User: What surface does this minibinder cover on its target, a bacterial L-methionine sulfoximine/L-methionine sulfone acetyltransferase?

Target: MNDPDLSQRSSSTPVIREATVEDALPIARVWVDTWRSVYAGIMPAEYLAGLAYDERAQRIREILETNADFGRFFLVAERNGEIVGFAFGGPERTGDEVYKGEIYAIYILPAYQRQGLGRKLIGASVRRLRQAGVETLLIWVLSANPYRRFYEVLGGQRVREREVEIGGISLPAVGYGWSDLQTLVDL

Starting binder: MWIELQRDEEVGYRVFLYERGGKISYRIMYKDDYFDVRIRERFKTLEEVLRFAERLERAYERR

Co-folded model of the target and the binder:
């Protein structure tokens, strides 16, 4: 009594795991493809068109090959052997007096969004932060990002503002803060 | 209307006084560690922006 659907369904369950250097190119594809999709009409078109997978992969490989700072993590979401999302984070980078952890980048391929992967990546990231004794979190997002409400739904508060120069233009960004990670740890 | 007040090339920041129409703000520009972007933040007082620069310096020293 063998059911082929059961075999296919067991292989479709997403896996969150630590990235390895062999993941650099797939991660770069997630990054570039998601930026081109999400930021079309927000970032300069010439800048987005000029992004290169190999250059981004080399940058990611270098990050993965160096010893991480205390509390740094680089996680991938894998489905059917394909990397479809990632989260990269660790200690907050400017010495913020309140928010001590940070997710530096979190992206999911457009076709895999709205399937709970973002919550899983946040949960795994937060568990890594808590293992390092960090109980507060800051996530920066461009104000024009159409998906930033995701962080509000997770209970993030708008606590910081800055501007980011990308492709020769200045874009506002909002920092979402969590003063307590309790609600995120079981995601 | 920009006046550069301070910079640190090793840490990677520049501090400015910006004036327009009699209004003054203090601004800092610094590079992101992992992405090819620059970040700009604004402060109302010189003390605030210099404290932020010191935080960047301390964070850099921990690397």
């Amino acid at each position: 009594m063998n059911d082929p659907d059961l075999s296919q369904r067991s292989s479709s369950t997403p896996v969150i795991r630590e990235a390895t250097v062999e993941d650099a190119l797939p991660i770069a594809r997630v990054w570039v493809d998601t930026w081109r999709s999400v930021y079309a009409g927000i970032m300069p078109a010439e800048y987005l068109a000029g992004l290169a997978y190999d250059e981004r992969a080399q940058r990611i490989r270098e990050i993965l090959e160096t010893n991480a700072d205390f509390g740094r993590f680089f996680l991938v979401a894998e489905r059917n052997g394909e990397i479809v999302g990632f989260a990269f984070g660790g200690p907050e980078r400017t010495g913020d007096e309140v928010y001590k952890g940070e997710i530096y980048a979190i992206y999911i391929l457009p076709a895999y969004q709205r399937q709970g992967l973002g919550r899983k990546l946040i949960g795994a990231s937060v568990r890594r932060l808590r293992q390092a004794g960090v109980e507060t979190l800051l996530i920066w997002v461009l104000s024009a990002n159409p998906y930033r409400r995701f962080y509000e739904v997770l209970g993030g508060q708008r606590v910081r503002e800055r501007e980011v120069e990308i492709g020769g233009i200045s874009l506002p960004a909002v920092g979402y803060g969590w003063s307590d990670l309790q609600t995120l740890v079981d995601l | 209307m920009w006046i550069e007040l301070q910079r640190d090339e090793e840490v990677g920041y520049r501090v400015f006084l910006y004036e327009r129409g009699g209004k003054i703000s203090y601004r800092i520009m610094y590079k992101d560690d992992y992405f090819d972007v620059r970040i700009r933040e604004r402060f109302k007082t010189l003390e605030e922006v210099l404290r932020f620069a010191e935080r960047l310096e301390r964070a850099y020293e921990r690397r």

Model: It covers an aromatic pocket bordered by arginines, the loop around target Arg93 and Thr94, and the strand from target Arg162 to Ile166. Binder Tyr34 and Phe35 reach into the pocket, the binder's helix rests on the loop, and its fourth strand pairs with the target strand. All structures and outcomes here are computed, and none has been confirmed by experiment.

User: What does glutamine in place of binder Arg42 do?

Model: Arg42, on the fourth strand, only grazes target Glu163. The mutant ranks about the same, so the start remains the working design. Glutamine makes no lasting contact, suggesting that this position contributes little.

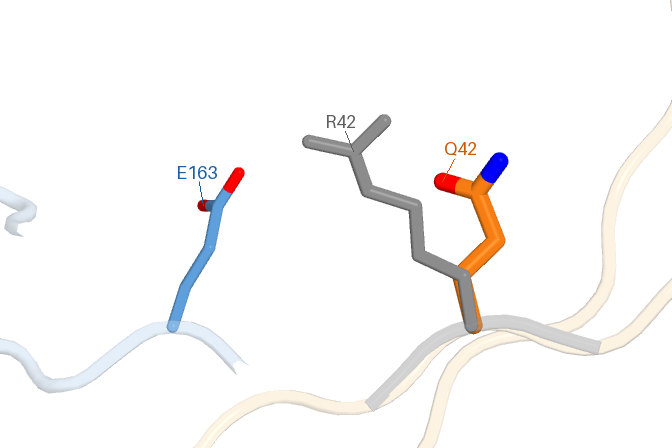
Glutamine (orange) in place of Arg42 (gray), with target Glu163 in blue. Throughout, dashed lines are the polar contacts of just the one model drawn; a bond that most other predictions lack is treated as absent in the text.

User: And serine in place of Tyr30, with valine in place of Arg42?

Model: Tyr30, on the third strand, lies against target Thr94, while Arg42 skims target Glu163. The predicted effect is negative. Neither replacement holds a contact, although binder Asp36 gains bonds to target Tyr47 and Arg56. Losing the ring is the likelier cause, but neither edit is isolated.

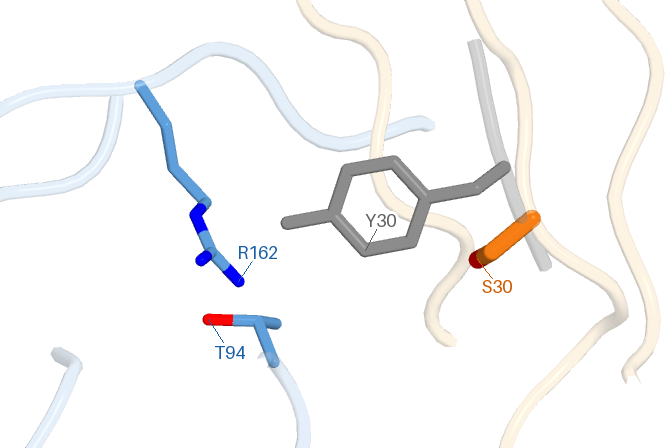
Serine in place of Tyr30, with target Thr94 and Arg162.

User: What about glutamate in place of Tyr30?

Model: This removes the same ring from target Thr94, and the mutant ranks far worse. Glutamate hardly reaches target Arg93 and Thr94, and binder Phe35 loses its packing on target Tyr104 and Ala105. A charged side chain probably cannot supply the ring's support.

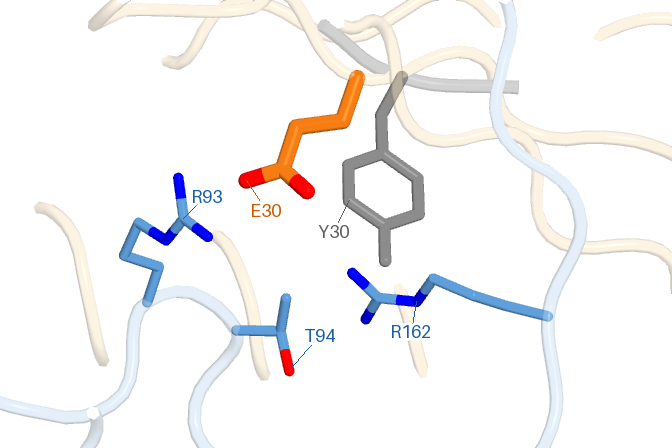
Glutamate in place of Tyr30, with target Arg93, Thr94 and Arg162.

User: How about asparagine in place of Tyr34 and aspartate in place of Glu54?

Model: Tyr34, in a loop, nestles among target Ile63, Phe88, Arg93 and Tyr104 and hydrogen-bonds to target Arg72. Glu54, on the helix, has no stable contact. The pair comes out behind in the prediction. Asparagine makes a backbone hydrogen bond to target Arg59 but packs only against target Phe88, so an underfilled pocket is the likely cost.

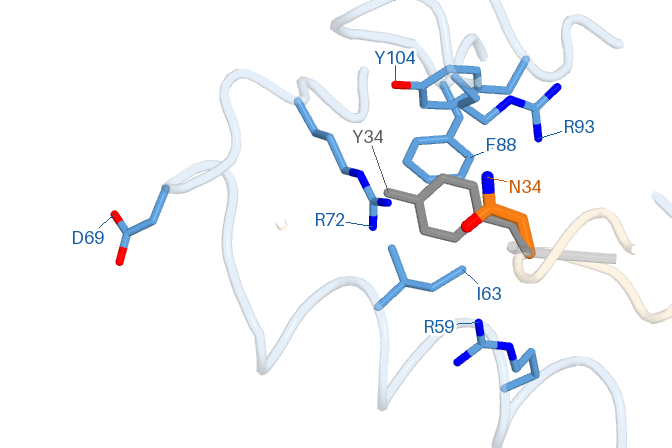
Asparagine in place of Tyr34, with target Ile63, Arg72, Phe88, Arg93 and Tyr104.

User: What happens with glutamate in place of Asp33?

Model: Asp33, in the same loop, brushes target Arg93. The edit is predicted to boost binding and enters the working design. Glutamate lightly touches target Arg59 and Arg93. Binder Phe35 trades target Ala105 for Phe88, and other contacts come and go, without clearly explaining the gain.

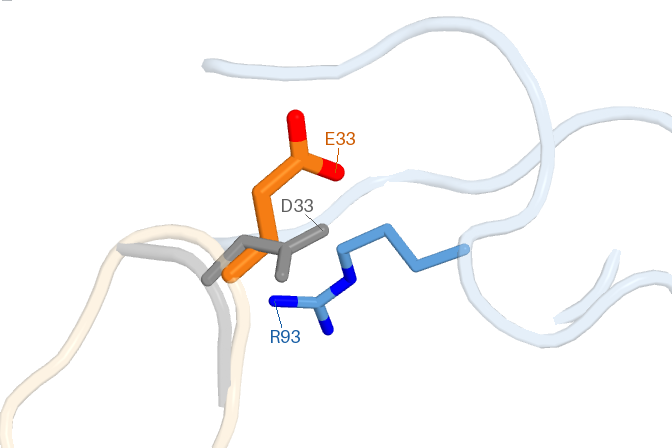
Glutamate in place of Asp33, with target Arg93.

User: From there, what about aspartate in place of Tyr34 and serine in place of Arg38?

Model: Tyr34 fills the pocket, and Arg38, on the fourth strand, pairs backbone to backbone with target Glu165. This mutant ranks worse. Serine preserves the pairing. Aspartate forms salt bridges with target Arg72 and Arg93 but packs only against target Phe88, suggesting that matching charge cannot replace the ring's bulk.

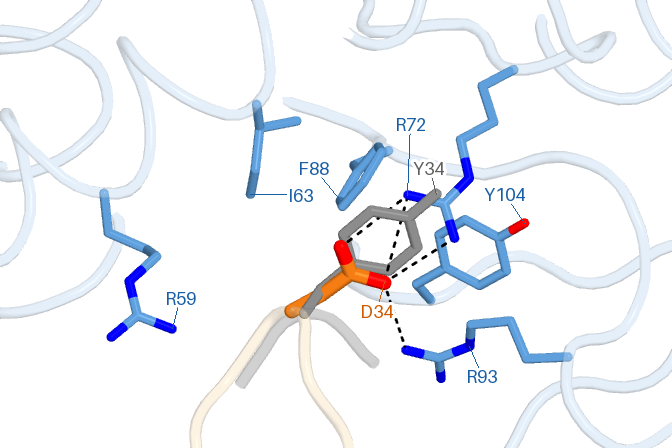
Aspartate in place of Tyr34, with target Arg72, Phe88 and Arg93.

User: And isoleucine in place of Val37, with serine in place of Ala59?

Model: Val37, on the fourth strand, rests on target Val164, and Ala59, on the helix, skims target Arg93 through Gly95. The prediction is essentially unchanged, and neither edit is kept. Isoleucine only brushes the target strand, while serine hydrogen-bonds to the backbone of target Arg93. A loss and a gain may cancel.

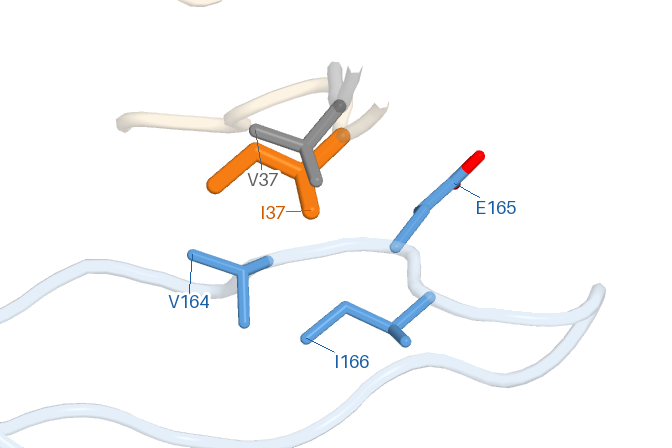
Isoleucine in place of Val37, with target Val164, Glu165 and Ile166.

User: What does tyrosine in place of Glu41 do?

Model: Glu41, on the fourth strand, leans on target Arg162. The mutant ranks level with the working design and is set aside. Tyrosine keeps that contact and adds target Trp140, but binder Tyr30 leaves target Thr94, perhaps offsetting the addition.

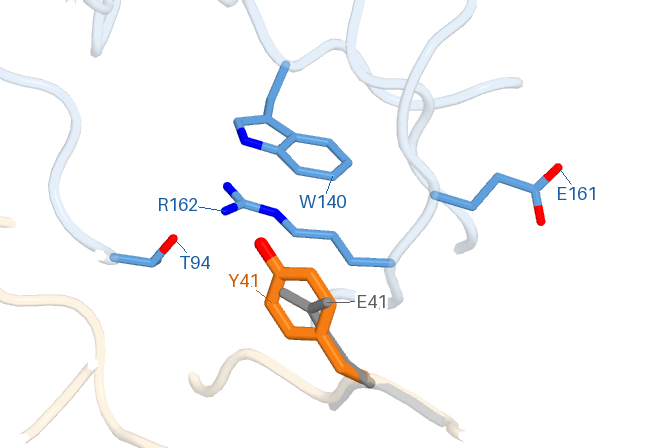
Tyrosine in place of Glu41, with target Trp140 and Arg162.

User: And leucine in place of Phe35?

Model: Phe35, in the loop, sits against target Trp31 and Phe88. The predicted effect is neutral, so phenylalanine stays. Leucine retains only target Trp31, while binder Asp32 gains a salt bridge to target Arg162. A phenyl ring appears dispensable here.

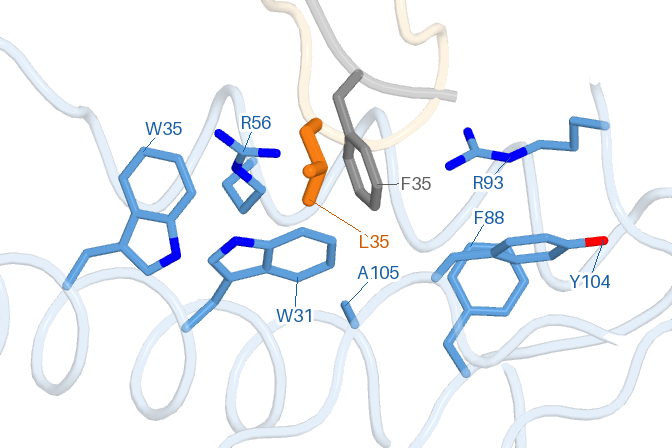
Leucine in place of Phe35, with target Trp31 and Phe88.

User: What about aspartate in place of Glu33 and lysine in place of Glu41?

Model: Glu33 grazes target Arg59 and Arg93, and Glu41 lies against target Arg162. Together the edits are predicted to diminish binding. Aspartate packs against target Arg93 and bonds through its backbone to target Arg59, while lysine exchanges target Arg162 for a hydrogen bond to the backbone of target Glu161. Undoing the earlier gain probably matters, and a positive charge near arginine may too.

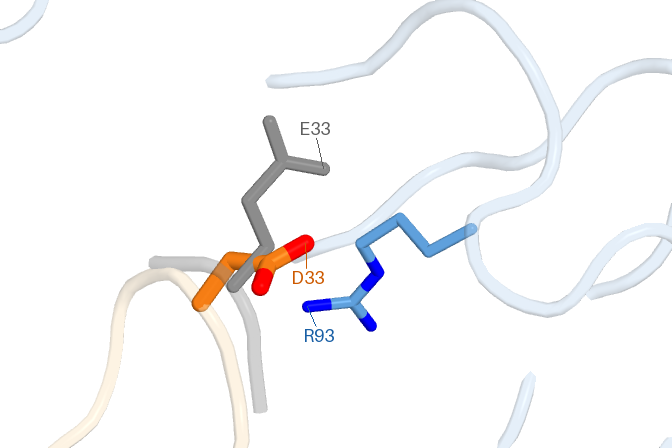
Aspartate in place of Glu33, with target Arg93.

User: How does tryptophan in place of Arg63 fare?

Model: Arg63, at the binder's C-terminus, scarcely meets target Arg93. The mutant comes out behind in the prediction. Tryptophan settles against target Phe70 and Pro91, while binder Phe35 loses target Phe88. The leucine mutant tolerates that loss, so the contacts leave this result unexplained.

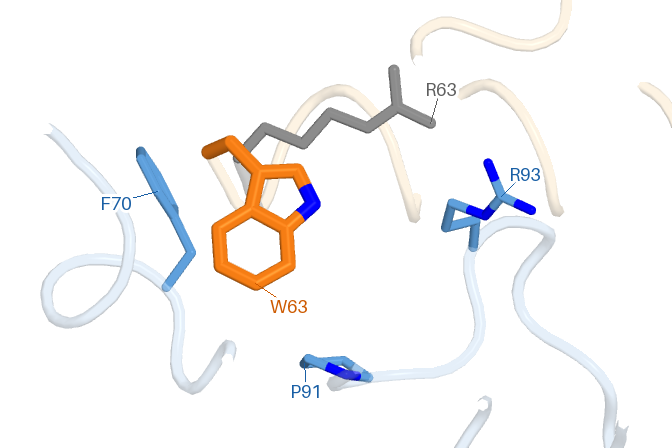
Tryptophan in place of Arg63, with target Phe70, Pro91 and Arg93.

User: And asparagine in place of Val37, with glutamine in place of Ile39?

Model: These fourth-strand residues rest on target Val164 and Arg162, respectively. The predicted effect is negative. Both contacts persist, and the glutamine and binder Tyr30 add hydrogen bonds to target Arg162. The paired strands may prefer nonpolar, beta-branched residues, which favor strand geometry and are easier to bury.

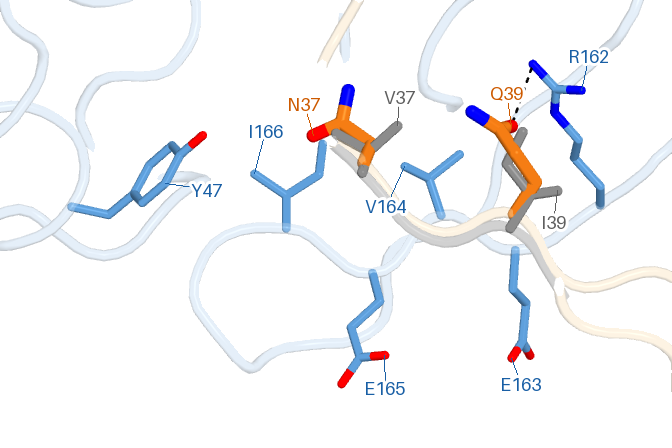
Asparagine in place of Val37 and glutamine in place of Ile39, with target Arg162 and Val164.

User: What about glutamine in place of Asp32 and tryptophan in place of Ile39?

Model: Asp32, on the third strand, forms a salt bridge with target Arg93, and Ile39 contacts target Arg162. This mutant ranks far worse. The salt bridge gives way to a hydrogen bond, and tryptophan spans target Arg162 and Val164. Lost charge pairing, excess bulk or both could be responsible.

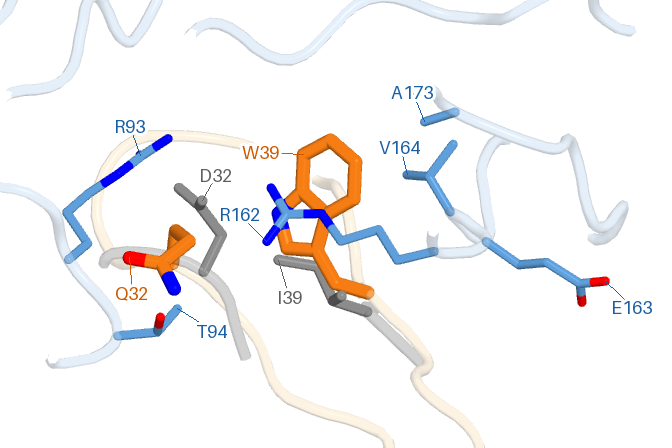
Glutamine in place of Asp32 and tryptophan in place of Ile39, with target Arg93, Arg162 and Val164.

User: And lysine in place of Val37, with glutamine in place of Ile39?

Model: The old side chains again cover target Val164 and Arg162. The edits are predicted to diminish binding. Lysine reaches target Val164 and Ile166, and glutamine stays on target Arg162. Since contact survives, polarity or weaker strand preference seems the likelier problem, possibly from the glutamine alone.

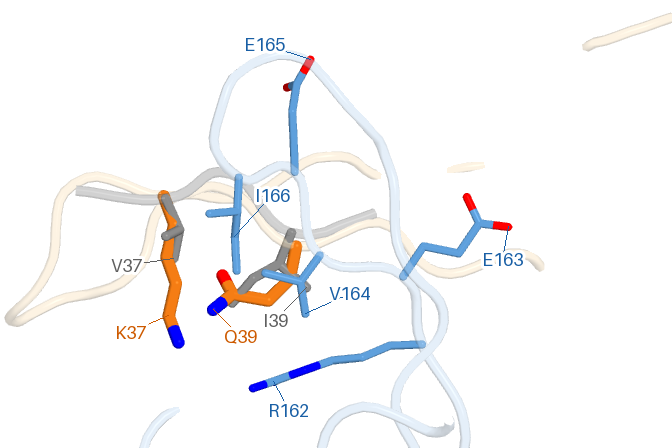
Lysine in place of Val37 and glutamine in place of Ile39, with target Arg162, Val164 and Ile166.

User: What does isoleucine in place of Glu41 do?

Model: Glu41 sits against target Arg162. The ranking hardly moves, and glutamate stays. Isoleucine makes the same contact, suggesting that a negative charge is unnecessary here.

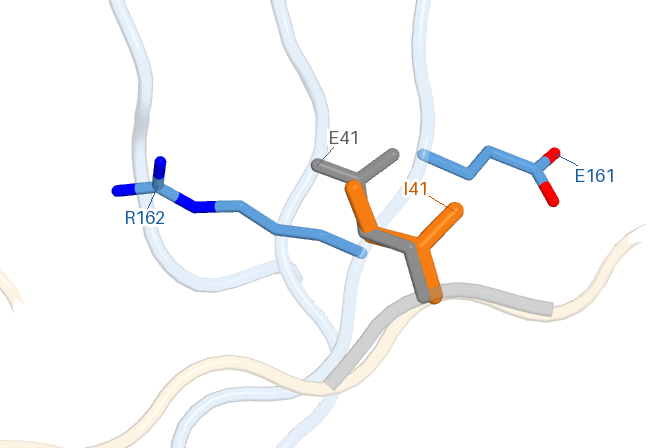
Isoleucine in place of Glu41, with target Glu161 and Arg162.

User: And valine in place of Arg38?

Model: Arg38 shares a backbone hydrogen bond with target Glu165. The mutant comes out about even in the prediction and is not kept. Valine maintains the bond, which presumably depends little on the side chain.

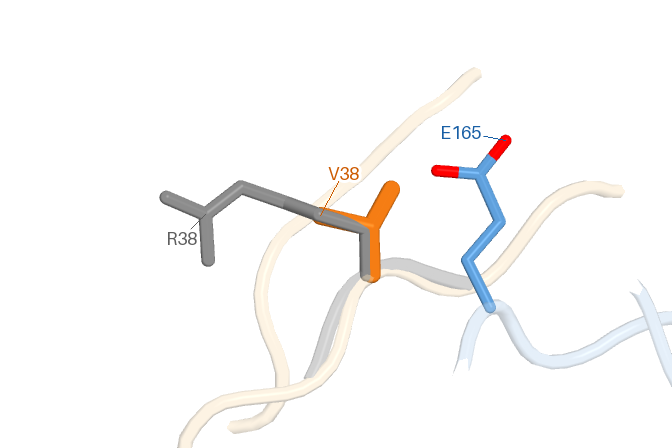
Valine in place of Arg38, with target Glu165.

User: What about histidine in place of Phe35 and valine in place of Ala59?

Model: Phe35 contacts target Trp31 and Phe88, while Ala59 just reaches the target loop. The mutant comes out ahead in the prediction, and both edits join the working design. Histidine lies against target Trp31 and Trp35 and hydrogen-bonds to target Tyr107. Valine presses on target Arg93 and Thr94. A polar ring in the pocket and a fuller fit against the loop could each help, but their contributions cannot be separated.

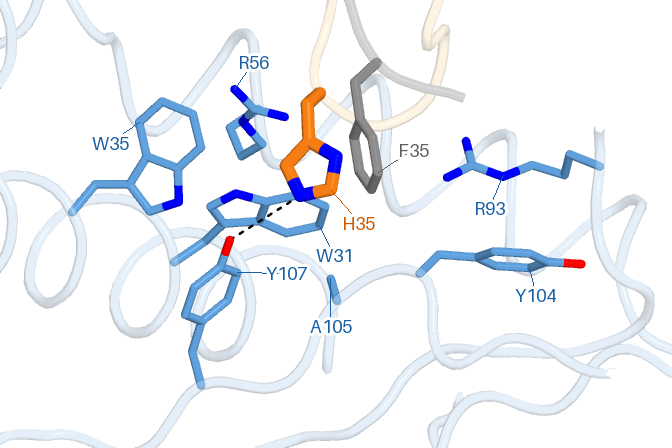
Histidine in place of Phe35, with target Trp31, Trp35 and Tyr107.

User: Which design ranks best overall?

Model: The one with glutamate in place of Asp33, histidine in place of Phe35 and valine in place of Ala59. It ranks better than the start, and its interface is predicted with confidence.

Final binder: MWIELQRDEEVGYRVFLYERGGKISYRIMYKDEYHDVRIRERFKTLEEVLRFAERLERVYERR

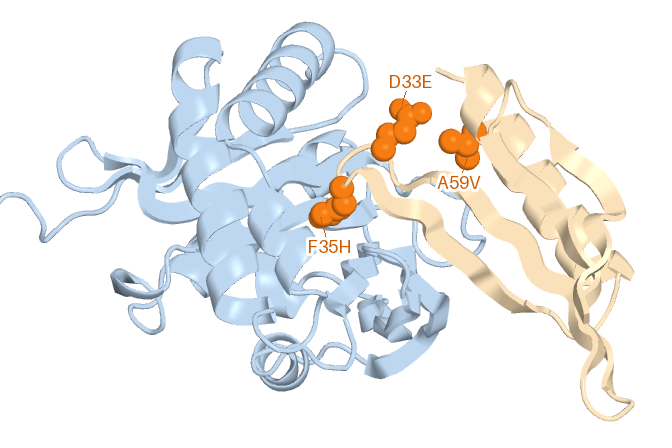
The final complex, with the target pale blue, the binder pale orange and the changed side chains as orange spheres.

User: So what does this target want from a binder?

Model: In and around the pocket, the predictions favor tyrosine at binder position 34 and glutamate at 33, which in the final model forms a salt bridge with target Arg59. They also favor binder His35 and Val59 as a pair. Against the target loop, they favor keeping binder Tyr30 and probably the Asp32 salt bridge, with the helix's Phe52, Arg55 and Leu56 alongside.

Along the target strand, the modelled interface uses backbone pairing from binder positions 38 and 40, and appears to prefer compact, nonpolar, branched side chains at 37 and 39. Binder positions 38, 41 and 42 tolerate some substitution.

The predictions argue against small polar or acidic replacements for either tyrosine, polar residues at both 37 and 39, tryptophan at 63, and tryptophan at 39 combined with glutamine at 32. Added contacts alone are a poor guide, since several mutants gain hydrogen bonds or salt bridges and still rank worse.